An aspartate flanked by two arginines sat on one face of a helix in the target, the DUF6894 domain-containing protein from an unclassified Mesorhizobium. That helix, with neighbouring strands and loops, made up the site examined for a nanobody (VHH) binder.

Target sequence, possibly one domain of the protein: MVRDVRATMTIYYFDVEENGELTPDRAGVECTDFNHAKKEAVRAIVDMTRDALPDGDHHELQLTVRDKSGAVVLEVTLNFDARSGSR

Starting nanobody: EVQLLESGGGEVQPGGSLRLSCAASGFNFRLFVMSWYRQAPGKQREWVSTINRDGDTYYAESVKGRFTISRDNAKNTLYLQMSSLRAEDTAVYYCAKARSMNGPGIKEEEAYAYWGQGTLVTVKP

The predicted pose of the binder on its target:
Amino acid sequence: MVRDVRATMTIYYFDVEENGELTPDRAGVECTDFNHAKKEAVRAIVDMTRDALPDGDHHELQLTVRDKSGAVVLEVTLNFDARSGSR
Amino acid sequence: EVQLLESGGGEVQPGGSLRLSCAASGFNFRLFVMSWYRQAPGKQREWVSTINRDGDTYYAESVKGRFTISRDNAKNTLYLQMSSLRAEDTAVYYCAKARSMNGPGIKEEEAYAYWGQGTLVTVKP
């Protein structure tokens, strides 16, 4: 049986909270399955942290994945703190 | 309430340059594949260029070497730098957001869920 990936995509919603500011996902993300959504969530939070690092000593990210029913199926958190010692 | 707002179109002489912008809101812009399409009068809308989340870029053969797609994730903005413009580049240019973050079918219109209103580029004869 040959699976048609385009015909079997599942929509997940990726809400992002960055330093306390929530950006709800109103568009959705088409993924092949939950494992695909999980990999994308982890990659996304790492990418967002990398983009922020040059400009700050502190960065908090939480990415919440919801299915189309609104149920939370995954939460990923990444926190970065840089603390200065003696000069 | 996903919005894509194109700007930067206008009239230009052959060989000239323009930079198009697309301001995005209502989604986490940095996470998605984004594309430019264009539609000349009386023609079907055609794919111009794609940039994926990793910054990899793809171009239609007709624009390769002349157009550069880029993105500024801090400003939620997609760009198209157009150079060496020709009369056949005259079209309404559209910004499009993919259905998936790394989705297949980069060139197919069906891969794109949200579209802007377009910005007109006119290259004078």
């Amino acid at each position: 049986m040959v699976r048609d990936v385009r015909a079997t995509m599942t929509i997940y919603y990726f809400d992002v909270e960055e330093n306390g500011e929530l950006t709800p996902d109103r568009a959705g993300v088409e993924c092949t399955d939950f494992n695909h959504a999980k990999k994308e969530a982890v990659r996304a939070i790492v990418d967002m942290t990398r983009d922020a690092l040059p400009d700050g000593d502190h960065h908090e990210l939480q990415l919440t994945v919801r299915d189309k029913s609104g149920a939370v199926v995954l939460e990923v958190t990444l926190n970065f703190d840089a603390r200065s010692g003696s000069r | 309430e996903v919005q894509l707002l194109e700007s930067g179109g206008g009239e230009v002489q052959p060989g000239g340059s323009l930079r198009l912008s697309c301001a995005a809101s209502g989604f986490n812009f940095r996470l998605f594949v984004m594309s430019w399409y264009r539609q000349a009068p009386g023609k079907q809308r055609e794919w111009v260029s794609t940039i994926n989340r990793d910054g990899d870029t793809y171009y239609a053969e007709s624009v390769k070497g002349r157009f550069t797609i880029s993105r500024d994730n801090a400003k939620n903005t997609l760009y198209l730098q157009m150079s060496s413009l020709r009369a056949e580049d005259t079209a309404v240019y559209y910004c499009a957001k993919a259905r998936s973050m790394n989705g297949p079918g980069i060139k197919e219109e069906e891969a794109y869920a949200y579209w802007g209103q377009g910005t007109l580029v006119t290259v004078k004869p």

All structures and binding outcomes here were computed, and none was measured. Residues are numbered sequentially along each chain, not by an antibody scheme. Each variant was made from and compared with the reference, the best design up to that point.

## Variant 1: Phe27Pro

The substitution Phe27Pro removed an aromatic ring from the binder's CDR1. The starting design had no reliable placement on the target, so the ring had no assignable partners. The variant was a poorer predicted binder. It also lacked a reliable placement, leaving the loss unexplained.

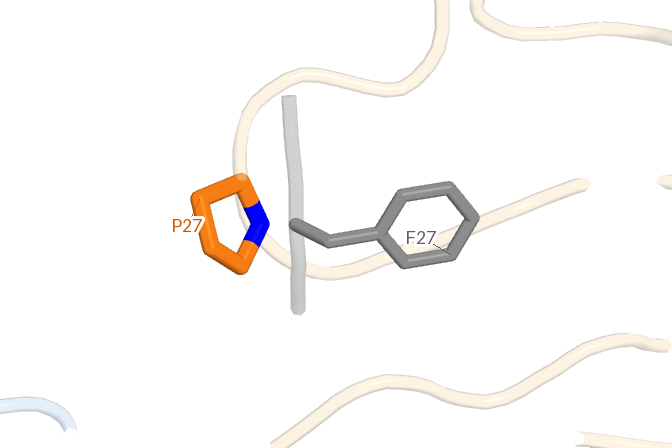
Phe27Pro, with the old binder laid onto the new pose, the old side chain gray and the new one orange; target residues, blue in other close-ups, are too distant to be drawn. Here and below, any dashes link polar atoms that lie close in one sampled model; only those that persist from model to model count as bonds in the text.

## Variant 2: Met101Gly and Asn102Asp

In CDR3, Met101Gly removed a hydrophobic side chain and Asn102Asp added a negative charge, at positions whose contacts were unknown. Together they were predicted to weaken binding. The complex remained uncertain, and neither substitution could be singled out.

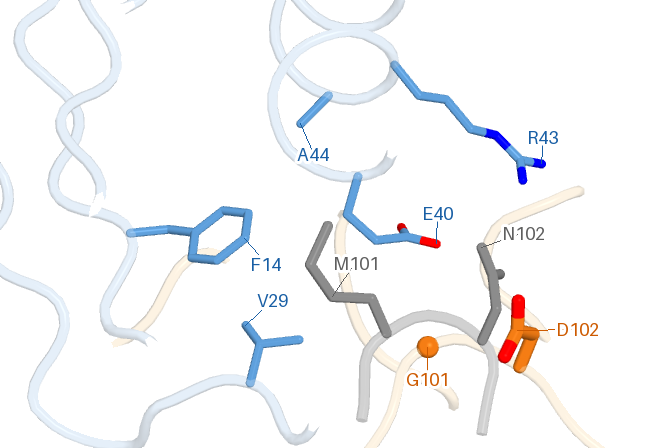
Met101Gly and Asn102Asp, with target Phe14, Val29, Glu40, Arg43 and Ala44.

## Variant 3: Arg53Glu and Arg99Trp

Arg53Glu reversed a charge in CDR2, while Arg99Trp exchanged a charge for a large ring in CDR3. Neither arginine had established partners. This variant was predicted to bind worse, with no trustworthy pose to show why.

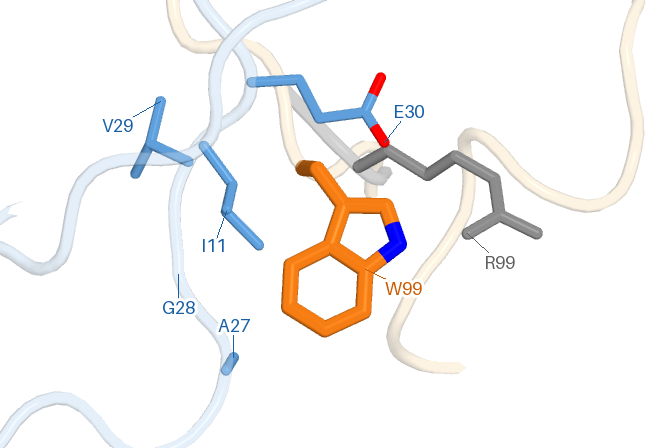
Arg99Trp, with target Ile11, Ala27, Gly28, Val29 and Glu30.

## Variant 4: Arg99Asn

Arg99Asn replaced the same unplaced CDR3 arginine with a short, neutral amide. Predicted binding stayed about level, and the reference was retained. With the docking still unsettled, this said little about the arginine's value in a formed interface.

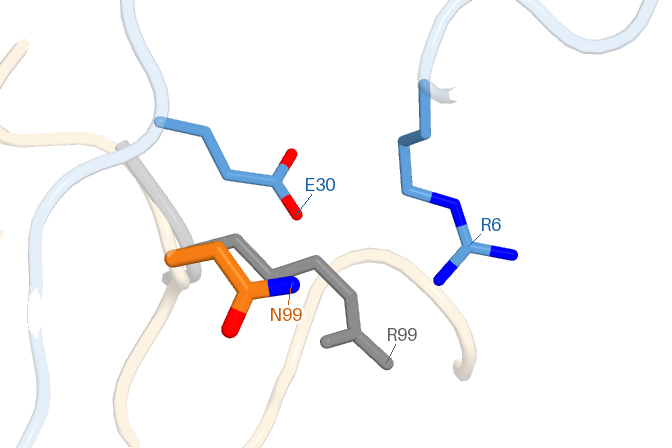
Arg99Asn, with target Arg6 and Glu30.

## Variant 5: Arg30Gly

Arg30Gly stripped the side chain from a CDR1 residue with no defined contacts. The variant was predicted to bind about as well as the starting design, which remained the reference. Its position on the target was still in doubt.

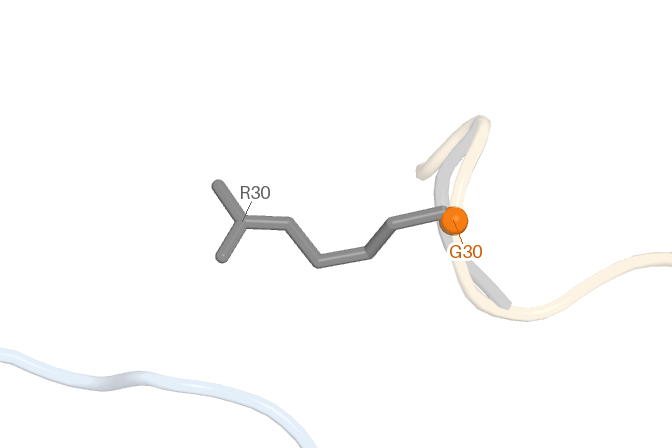
Arg30Gly, with the old binder laid onto the new pose and no target residue near enough to draw.

## Variant 6: Asn28Pro

Asn28Pro put a rigid ring into CDR1, in place of an asparagine without known partners. The variant was predicted to bind far more tightly and became the reference. The binder now had a well-defined pose, with its Pro28 resting against target Val16 and Thr23 in the strands and Asp25 in the adjoining loop. Proline restricts the backbone and offers a compact nonpolar surface, so it may have both shaped CDR1 and fitted this patch.

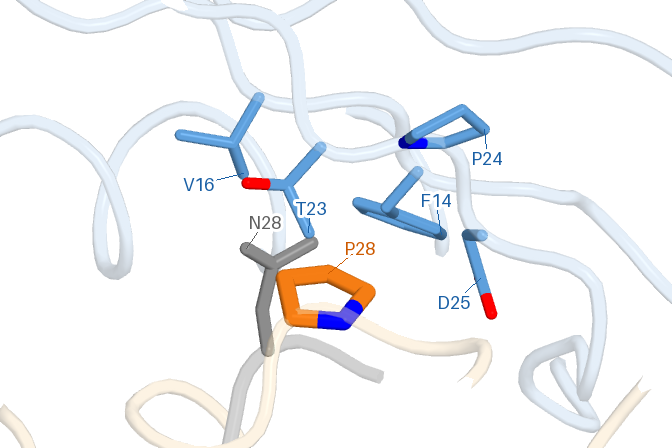
Asn28Pro, with target Phe14, Val16, Thr23, Pro24 and Asp25.

## Variant 7: Pro28Thr and Pro104Leu

Pro28Thr replaced the ring lying against target Val16, Thr23 and Asp25, and Pro104Leu altered a CDR3 residue with no lasting target contact. The pair gave a poorer predicted binder. The threonine only grazed target Val16, Thr23 and Met48, and the leucine found no steady partner. Binder Lys97 also lost its hydrogen bond to the backbone of target Gly28. Looser CDR1 packing was a plausible cause, although the substitutions were not separated.

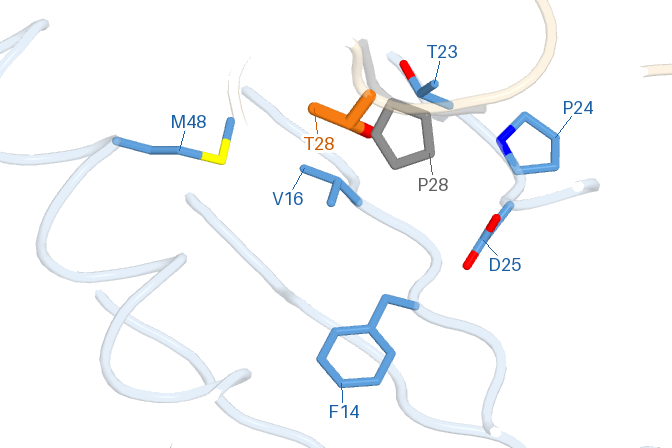
Pro28Thr, with target Phe14, Val16, Thr23, Pro24, Asp25 and Met48.

## Variant 8: Arg53Asn and Lys97Arg

Arg53Asn removed a CDR2 arginine that formed a salt bridge with target Asp47 while lying near the like charge of target Arg43. Lys97Arg enlarged a CDR3 residue that leaned on target Ala27 and hydrogen-bonded to the backbone of target Gly28. The variant was predicted to bind far more weakly and could no longer be placed with confidence. Losing the salt bridge, fitting a bulkier group against the loop, or both could have been responsible.

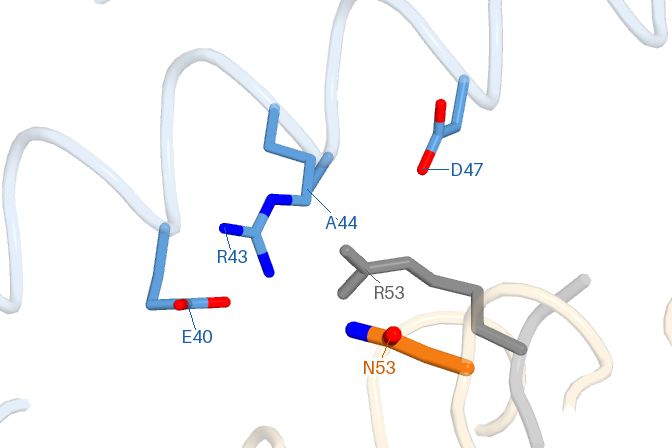
Arg53Asn, with target Glu40, Arg43, Ala44 and Asp47.

## Variant 9: Ser100Gly

Ser100Gly trimmed a CDR3 serine that only brushed target Val29 and Glu30. It was predicted to weaken binding. Glycine kept the same faint contacts, so these did not explain the loss; added backbone flexibility was one possibility.

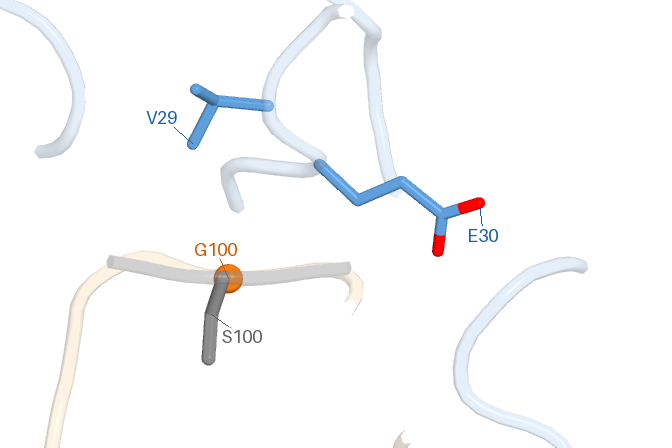
Ser100Gly, with target Val29 and Glu30.

## Variant 10: Ser100Val

Ser100Val put a branched, nonpolar side chain at that same position on the fringe of target Val29 and Glu30. Predicted binding was essentially unchanged, and the serine stayed. Valine touched both residues just as lightly. Taken with the glycine result, this suggested that having a side chain mattered more than its polarity.

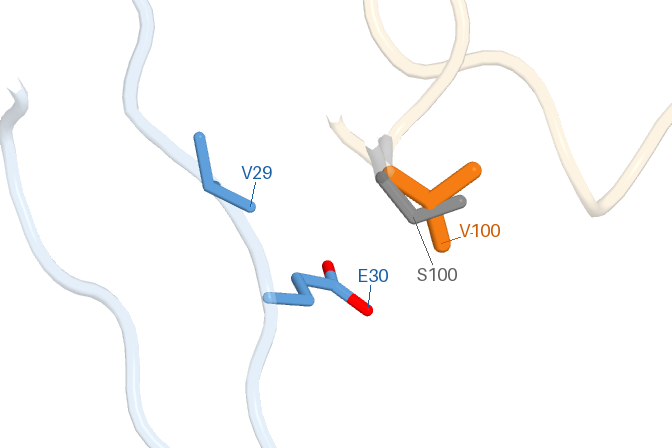
Ser100Val, with target Val29 and Glu30.

## Variant 11: Arg30Phe

Arg30Phe replaced a CDR1 arginine that now formed a salt bridge with target Glu18 and lay against target Met48. The variant was predicted to bind worse. Phenylalanine packed against target Val16 and Met48, which apparently did not repay the lost charge pair. Removing this arginine had made little difference in variant 5, but that was before the binder had a defined pose.

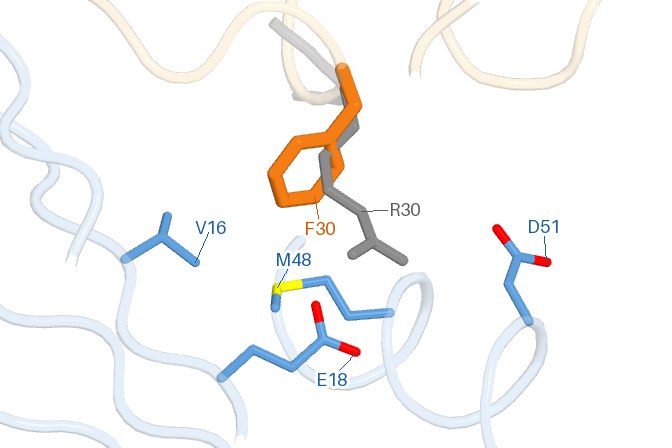
Arg30Phe, with target Val16, Glu18, Met48 and Asp51.

## Variant 12: Glu110Phe

Glu110Phe exchanged an acid for an aromatic ring at a CDR3 position with no persistent target contact. The result was a poorer predicted binder. The ring gained no stable partner, but the pose shifted and binder Arg53 no longer lay close to target Arg43. Easing that repulsion would ordinarily help, so the contacts did not account for the result.

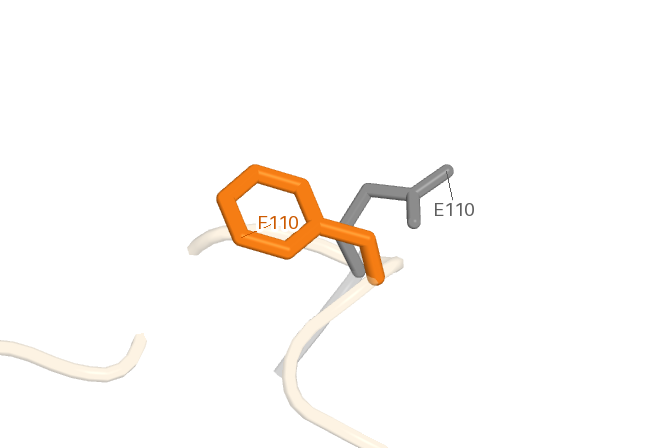
Glu110Phe, with the old binder laid onto the new pose and no target residue within drawing range.

## Variant 13: Phe27Leu and Pro28Leu

Phe27Leu replaced the CDR1 ring resting on target Ala27, and Pro28Leu replaced its neighbour on target Val16, Thr23 and Asp25. The double substitution was predicted to weaken binding greatly, and no dependable pose remained. This fitted a need for proline's shape rather than mere hydrophobicity, though losing the phenylalanine may also have contributed.

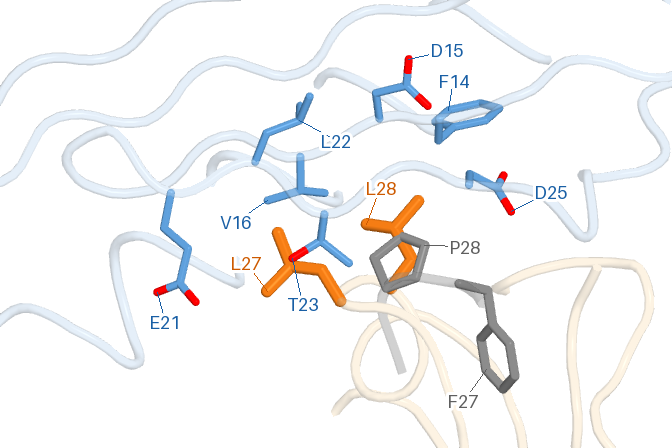
Phe27Leu and Pro28Leu, with the variant laid onto the earlier design's pose beside target Phe14, Asp15, Val16, Glu21, Leu22, Thr23 and Asp25.

## Variant 14: Asp54Arg

Asp54Arg reversed a CDR2 charge facing the target helix. The aspartate had formed a salt bridge with target Arg50 but sat close to the like-charged target Asp47. The variant was predicted to bind better and became the reference. The new arginine packed against target Asp47 and formed a salt bridge with it, while lying near target Arg50. Each version thus mixed attraction with repulsion, and the gain may have come from the added packing and from complementing the acid that binder Arg53 also engaged.

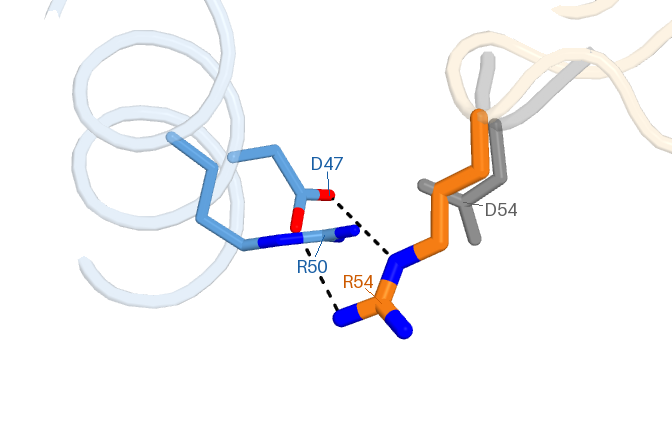
Asp54Arg, with target Asp47 and Arg50.

## Variant 15: Met101Phe and Pro104Leu

Met101Phe changed a CDR3 methionine nestled against target Phe14, Val29 and Glu40, while Pro104Leu changed a proline without a steady partner. This was a better predicted binder, and both substitutions entered the reference. The phenylalanine kept the methionine's partners and also reached target Cys31, and binder Phe32 gained packing against target Asp25. The leucine again made no lasting contact. Fuller filling of a largely hydrophobic patch was a reasonable explanation, but neither substitution was tested alone.

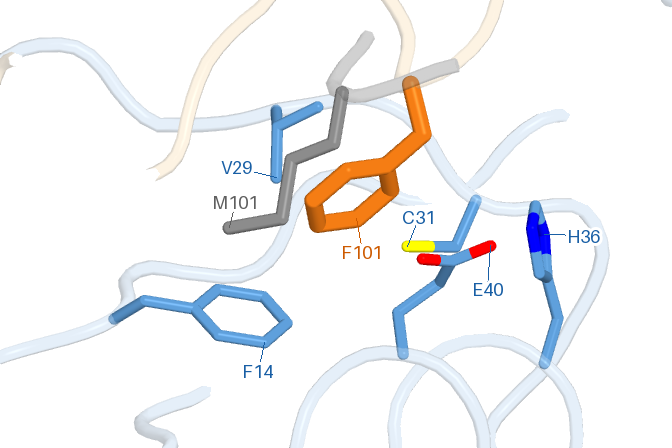
Met101Phe, with target Phe14, Val29, Cys31, His36 and Glu40.

## Variant 16: Tyr114Val

Tyr114Val shortened a residue at the end of CDR3 that lay against target Ala27. The variant was a comparable predicted binder and was not carried forward. Valine had no consistent contact with the target, suggesting that the tyrosine's packing was dispensable.

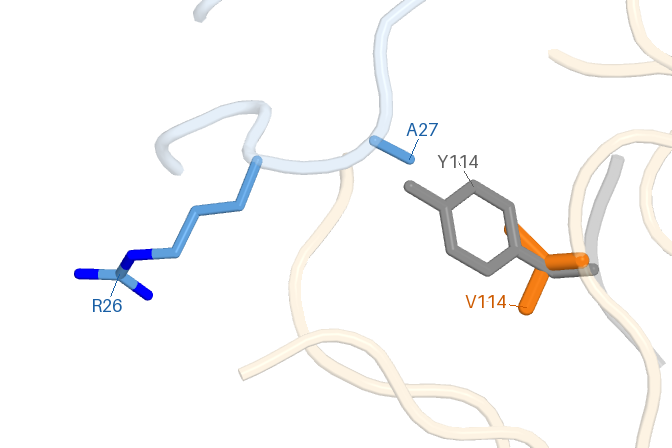
Tyr114Val, with target Arg26 and Ala27.

## Variant 17: Gly105Leu

Gly105Leu added bulk at a CDR3 position with no regular partner on the target. Predicted binding hardly moved, and the reference stood. Leucine found no steady contact either, probably because this stretch of the loop lay outside the interface.

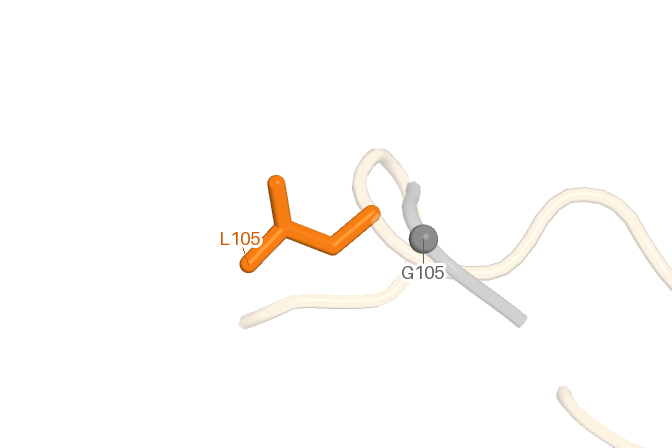
Gly105Leu, with no target residue close enough to be drawn.

## The resulting design

The best design carried Asn28Pro, Asp54Arg, Met101Phe and Pro104Leu. It was a far better predicted binder than the starting nanobody, and its interface was modelled with confidence.

Final sequence: EVQLLESGGGEVQPGGSLRLSCAASGFPFRLFVMSWYRQAPGKQREWVSTINRRGDTYYAESVKGRFTISRDNAKNTLYLQMSSLRAEDTAVYYCAKARSFNGLGIKEEEAYAYWGQGTLVTVKP

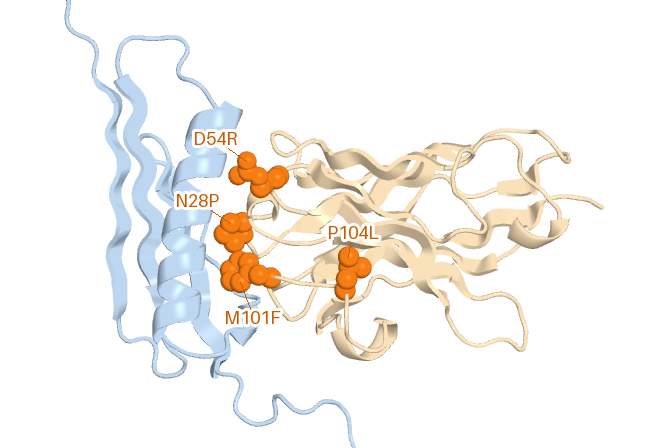
The whole final complex, with the target pale blue, the binder pale orange and the side chains that differ from the start as orange spheres.

## What this target wants from a binder

On the target's strands, the predictions favored proline at binder position 28, against target Val16, Thr23 and nearby Asp25; this brought the largest gain. At binder position 30 they preferred arginine, paired with target Glu18, over an aromatic ring.

Along the helix, they favored arginines at binder positions 53 and 54. Both formed salt bridges with target Asp47 in the final model, and the first also paired with target Glu40. A large hydrophobic residue at binder position 101 appeared to suit target Phe14, Val29 and Cys31, although phenylalanine was only tried alongside Pro104Leu.

The target's loop and the strand after it offered backbone hydrogen bonds: binder Gly26 to target Arg26, binder Lys97 to target Gly28, and binder Arg99 to target Glu30, the last reinforced by a salt bridge.

The predictions argued against glycine at binder position 100, phenylalanine at 30 or 110, and most strongly the paired changes at 27 and 28 or at 53 and 97. Valine at binder position 100 or 114 and leucine at 105 were tolerated but brought no predicted gain.